The target is a mobile element protein from Sphingobacterium, or possibly one domain of it: MLARLSTLDFITRKENIIVNGASGVGKSHLAQALGNQACLSGLKTLYCITARLFKKLKLSRVDGTYLKELEKLIRTDLLILDDFGLQAFDNQDRETLMDIIDDRHGRKSTIISSQIPVSAWYEIIGGEGTIADAILDRIVNSSHRIDLKGLSLRKGILKQE

The starting design is a minibinder of 65 residues: MTLAEKLDKHFNKTHGRFQEHAAWAQILEEAGDPDSEANKQYHKEYNQFTADFLKEFFKIMRENQ

Predicted structure:
Amino acid sequence: MLARLSTLDFITRKENIIVNGASGVGKSHLAQALGNQACLSGLKTLYCITARLFKKLKLSRVDGTYLKELEKLIRTDLLILDDFGLQAFDNQDRETLMDIIDDRHGRKSTIISSQIPVSAWYEIIGGEGTIADAILDRIVNSSHRIDLKGLSLRKGILKQE
Amino acid sequence: MTLAEKLDKHFNKTHGRFQEHAAWAQILEEAGDPDSEANKQYHKEYNQFTADFLKEFFKIMRENQ
């Protein structure tokens, strides 16, 4: 149940959280608050804007530090990937995403925030169908879904009747 | 109130505190003294804020199941 997420039980269980919702600050703030509570519990936590992380990792392949940077991401108890799905994925990006997710699956927890519905992630990741399927299986199959849908529908709702 | 209205109110009420934290975190990363009493007090207050933020968020979600 959603109430157990505030206790950080999902981290002990090695489960993921997917936060979806239209553009707005609520997704990022929820992820940041969960991340802060994980830090207080002594857990290694990393917050990343997804596009920046992938750019950094592309550069790390060029300067020879990729495996070191990757190991850091894999060992983190809680990894937060904010604004997922806003960047185009090339073949190297798909390989990088698989490298991160495969080694974390069943061992560590990941929060993914996105304004892109999960149903569209298959197309955004792309590539040959088997790699996108494999990635999504590992992300979604042990995930809690939080949908902030409707936050932008305030107009007229606060009107006194 | 609807779920959307309750969440919007909660996020609007708490927005400034997250902005303040981002500014403070930038300063600490570049030049801060993590052992100063001001920094320790700041983190104590932020830690309580994030706990309260989560408590209210999940209360809102639970009440609208």

The site on the target combines a helical surface, running from V25 to L40, with L2, L5 and S6 of another helix and a strand and loop from I146 onward. The binder's first helix lays L7, F11, H15 and F18 against it. Its second helix meets the polar N36 and Q37 with Y46, N47 and T50, and mostly nonpolar ground with F53, L54, F57, F58 and M61.

All structures and binding effects here are computed, and none has been measured. Each variant is compared with the template, the best design so far, which at first is the starting design.

What does A38E, in the binder's second helix, do? Predicted affinity stays about level. Neither alanine nor glutamate keeps a steady contact with the target, so the new negative charge presumably has nothing there to attract or repel.

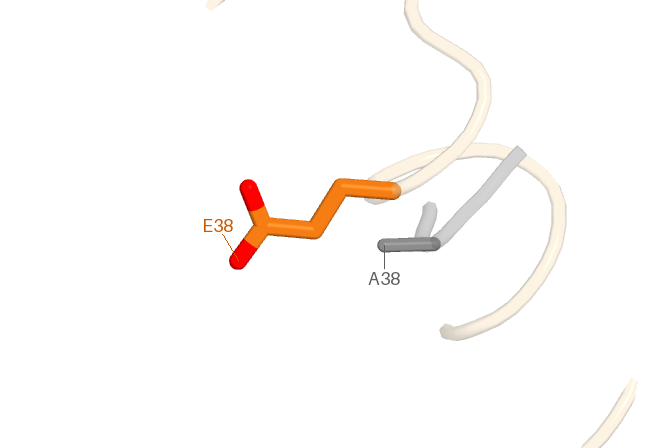
A38E, with no target residue near enough to draw; close-ups show the old side chain in gray, the new in orange and target residues in blue. Each close-up shows one of several predicted models, with close polar atoms joined by dashes; the discussion ignores those that don't recur across predictions.

Does the reverse exchange, E20A in the first helix, matter? The prediction hardly moves. This position is also clear of the target before and after, and its charge appears dispensable.

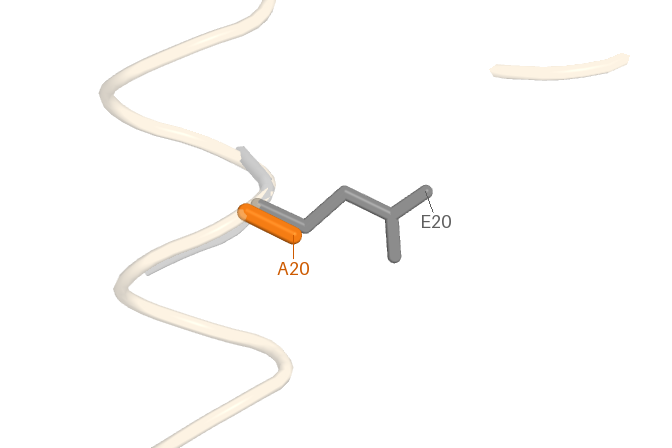
E20A, with no target residue close enough to appear.

How about N12S, which shortens a polar side chain in the same helix? It comes out about even in the prediction. Although it is next in sequence to the binder's F11, position 12 has no lasting hold on the target as either asparagine or serine.

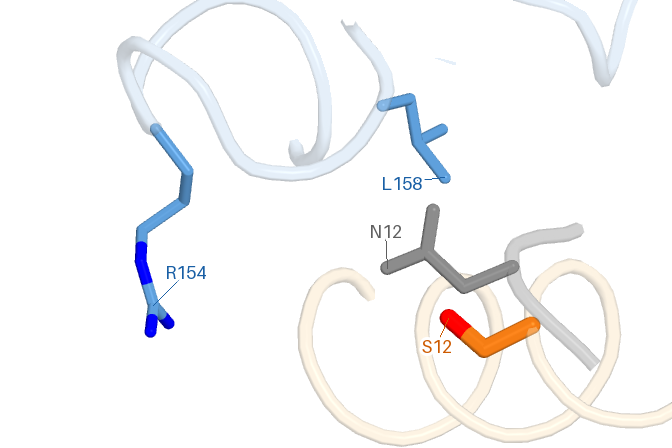
N12S with the target's R154 and L158.

What happens when L7F puts an aromatic ring near the start of the first helix? Predicted affinity falls. Leucine rests on the target's L151, while phenylalanine rests on L148. Both pairings are hydrophobic, so the cost may lie in shape, with a broad, rigid ring fitting this loop less well than a branched chain.

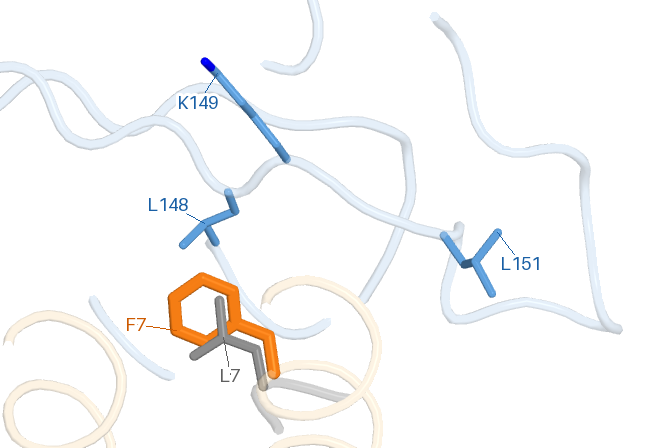
L7F beside the target's L148, K149 and L151.

And if asparagine becomes serine in the second helix, as N39S? The variant is roughly level with the template in the prediction. Neither side chain engages the target steadily, so the starting design remains the template.

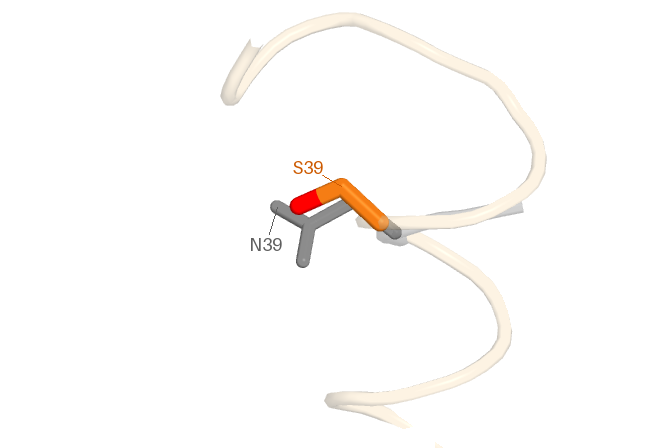
N39S, with no target residue within drawing range.

What does L54W, farther along the second helix, bring? Predicted affinity falls steeply. Leucine nestles against the target's A33, L34 and Q37, whereas the tryptophan variant cannot be placed on the target with confidence. A likely reading is that two closely packed helices leave no room for a double ring.

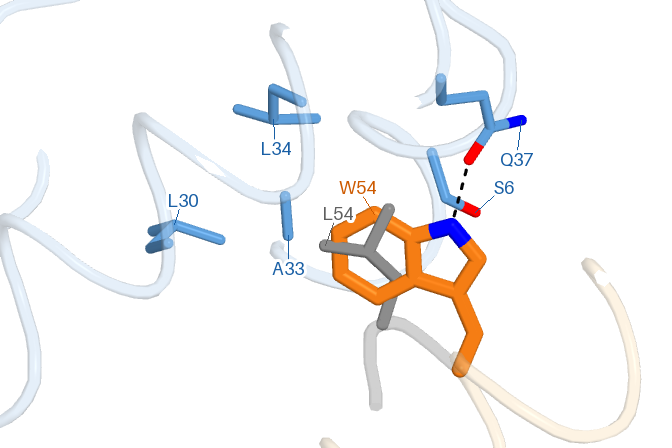
L54W among the target's S6, L30, A33, L34 and Q37.

What about Q65M, at the very end of the binder chain? It comes out far behind in the prediction. The glutamine has no steady partner on the target, yet with methionine the binder's placement becomes uncertain. The contacts do not explain this result.

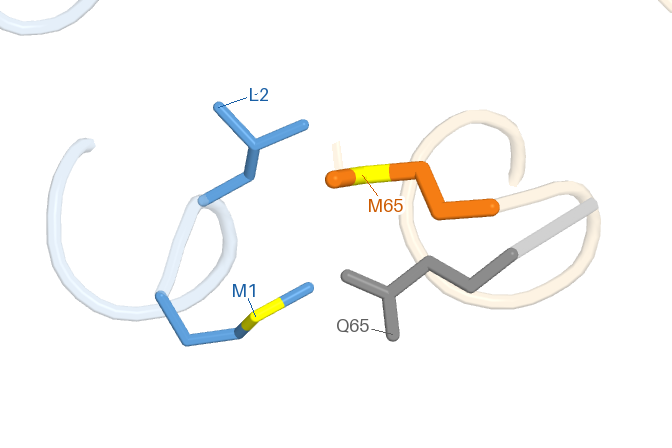
Q65M laid onto the earlier design's pose, with the target's M1 and L2.

How does the first helix respond to F11Q? Predicted affinity falls sharply. Phenylalanine lies against the target's G26, L148 and L151, and with glutamine no reliable binding arrangement emerges. Glycine has no side chain, which lets a flat ring come close, and the leucines offer a greasy surface. A polar amide is probably a poor substitute in such a spot.

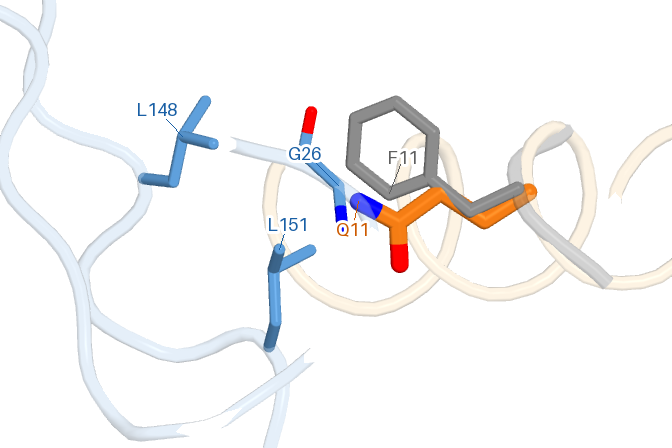
F11Q laid onto the earlier design's pose, with the target's G26, L148 and L151.

Where does F53Y, which adds a hydroxyl to a ring on the second helix, leave the design? It lands far behind in the prediction. Phenylalanine sits against the target's H29, L30 and A33, but the tyrosine variant has no dependable pose. The hydroxyl may be too large for the space, or may be buried without a hydrogen-bond partner to replace water.

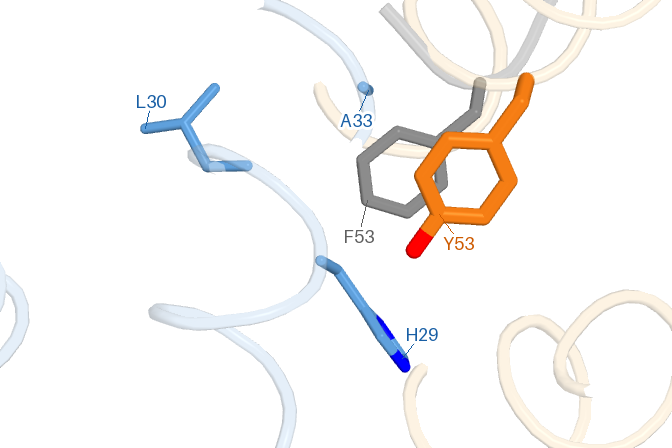
F53Y against the target's H29, L30 and A33.

Back at position 11, what does the small, nonpolar valine of F11V do? Predicted affinity falls, though less than with glutamine. Valine still touches the target's G26 but no longer reaches L148 or L151, and a new contact between the binder's F58 and the target's L30 does not make up the difference. Together, the two variants suggest that position 11 needs both hydrophobic character and reach.

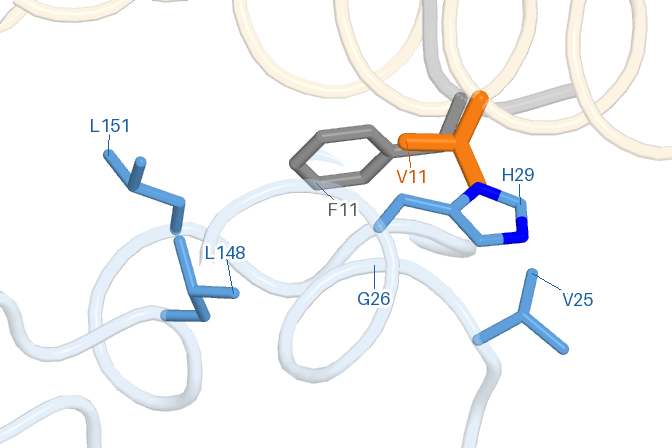
F11V with the target's V25, G26, H29, L148 and L151.

What follows from A4D, an acidic residue early in the first helix? Predicted affinity is essentially unchanged. Alanine touches the target's G150 and L151, while aspartate lies against K149 without forming a salt bridge. The binder's L7 also lets go of L151. This edge of the interface seems able to rearrange at little cost.

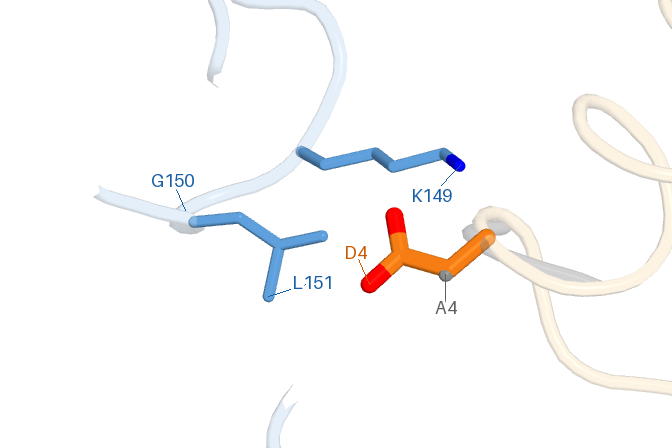
A4D near the target's K149, G150 and L151.

How does H10F, one ring for another in the first helix, fare? It comes out ahead in the prediction and becomes the template. Neither ring makes steady contact with the target, though the binder's L7 moves from the target's L151 to L148. That switch alone is a weak explanation, since position 7 also reaches L148 in the poorer L7F variant. Phenylalanine may improve packing within the binder, but the contacts leave the cause open.

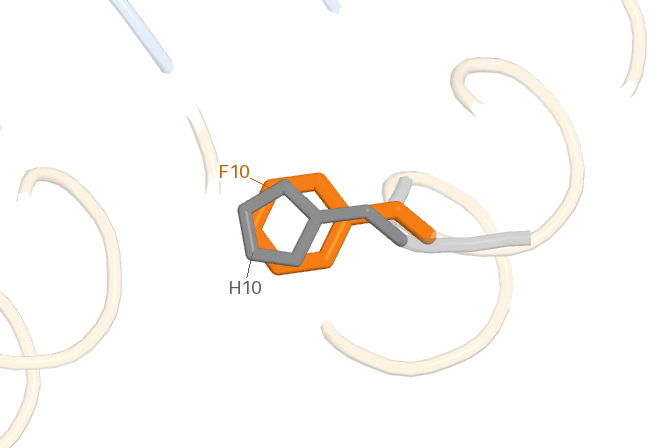
H10F, with no target residue near enough to show.

With H10F in place, what comes of removing a side chain through N47G? Predicted affinity rises, and this substitution is carried forward too. Asparagine forms a hydrogen bond with the target's N36, leans on L40 and has a backbone hydrogen bond with Q37. Glycine keeps only the backbone bond. Perhaps the asparagine crowds this spot, or its hydrogen bond does not repay the cost of shedding water. A contact can be present without being helpful.

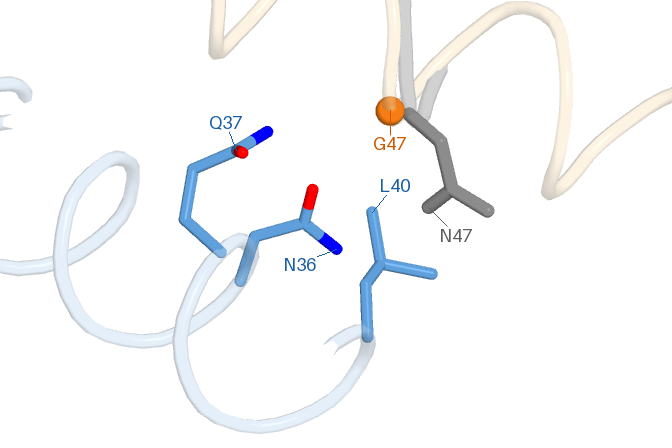
N47G beside the target's N36, Q37 and L40.

What is the effect of M61Q, near the end of the second helix? The variant comes out behind in the prediction. In the current template, methionine only grazes the target's I146 and D147, and glutamine just brushes L2 and I146. The binder also shifts, bringing its A25 against the target's Y47 and its H43 against the target's C39. An amide may suit the nearby nonpolar side chains less well than methionine does, even where contact is light.

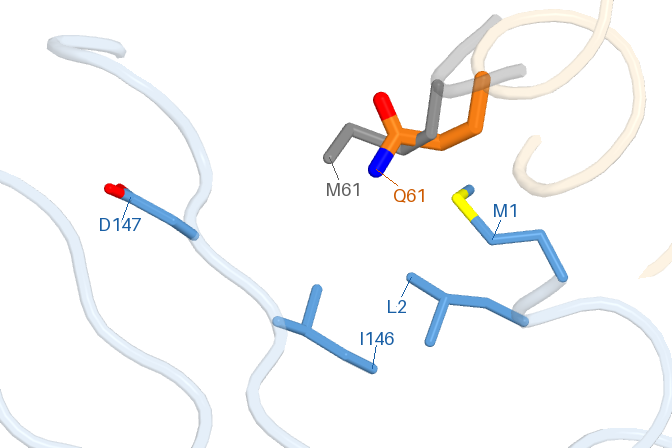
M61Q with the target's M1, L2, I146 and D147.

And a positive charge at the same position, M61R? Predicted affinity falls a long way. Like methionine, arginine merely skims the target's I146 and D147, and it makes no salt bridge with the aspartate. The binder shifts here as well: its H43 gains a hydrogen bond to the target's N36, while its F58 loses L2 and I146. Both replacements suggest that a polar group at position 61 unsettles the pose, with arginine also disturbing the hydrophobic packing nearby.

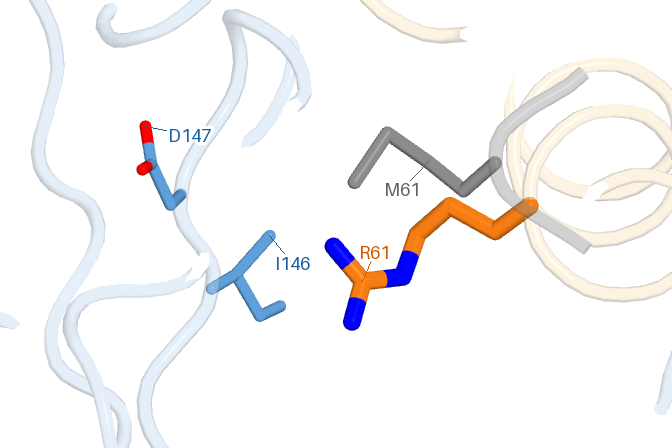
M61R next to the target's I146 and D147.

What does H21F, farther along the first helix, do to the template? It comes out far ahead in the prediction and is kept. Position 21 has no steady target contact as histidine or as phenylalanine, but the binder's M61 now settles against the target's L2. The effect is presumably indirect, perhaps through firmer packing between the binder's helices, and the contacts alone do not account for its size.

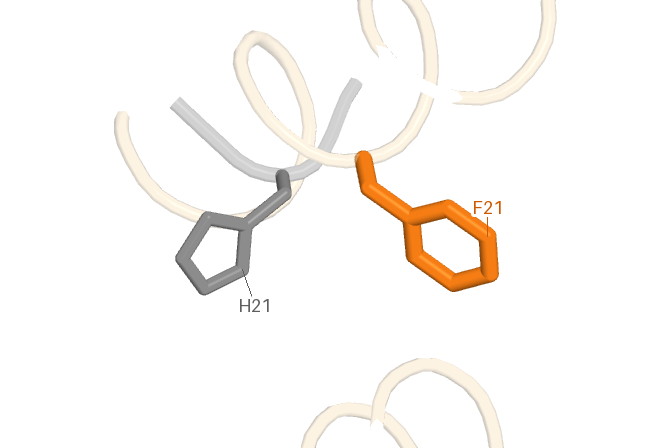
H21F, with no target residue close enough to be drawn.

The best design overall is therefore H10F+N47G+H21F, which has a confidently modelled interface and is far ahead of the starting design in predicted affinity: MTLAEKLDKFFNKTHGRFQEFAAWAQILEEAGDPDSEANKQYHKEYGQFTADFLKEFFKIMRENQ

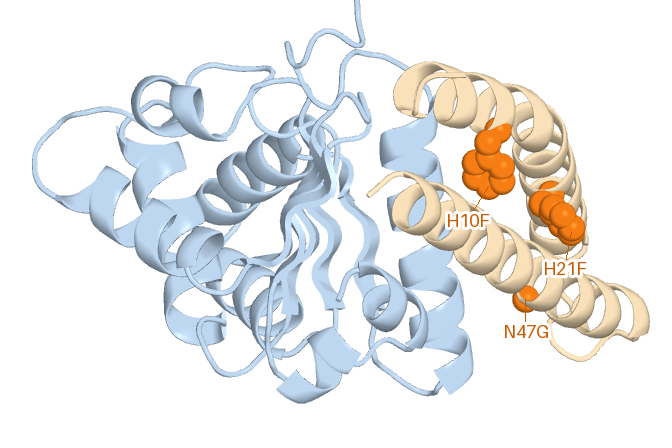
The final complex, with the target in pale blue, the binder in pale orange and the side chains that differ from the start as orange spheres.

For this target, the predictions favor a closely fitted hydrophobic face. On the binder's first helix, that means leucine at 7 against the target's L148 and phenylalanine at 11 spanning G26 and L148. On the second, it means phenylalanine at 53 against H29, L30 and A33, leucine at 54 against A33, L34 and Q37, and methionine at 61 against L2. The binder's F57 and F58 extend this face across the target's L30, I146, L148, L2, L5 and S6, and its H15 and F18 cover H29, although none of these is varied here.

At the target's polar N36 and Q37, the modelled interface keeps the binder's Y46 and hydrogen-bonding T50, both also untested, and favors glycine over asparagine at 47. Away from direct contact, phenylalanine is favored over histidine at binder positions 10 and 21, while the substitutions tried at 4, 12, 20, 38 and 39 make little difference. The predictions argue against extra bulk at 7 and 54, a small or polar residue at 11, a hydroxyl on the ring at 53, polar or charged side chains at 61 and, for reasons that remain unclear, methionine at 65.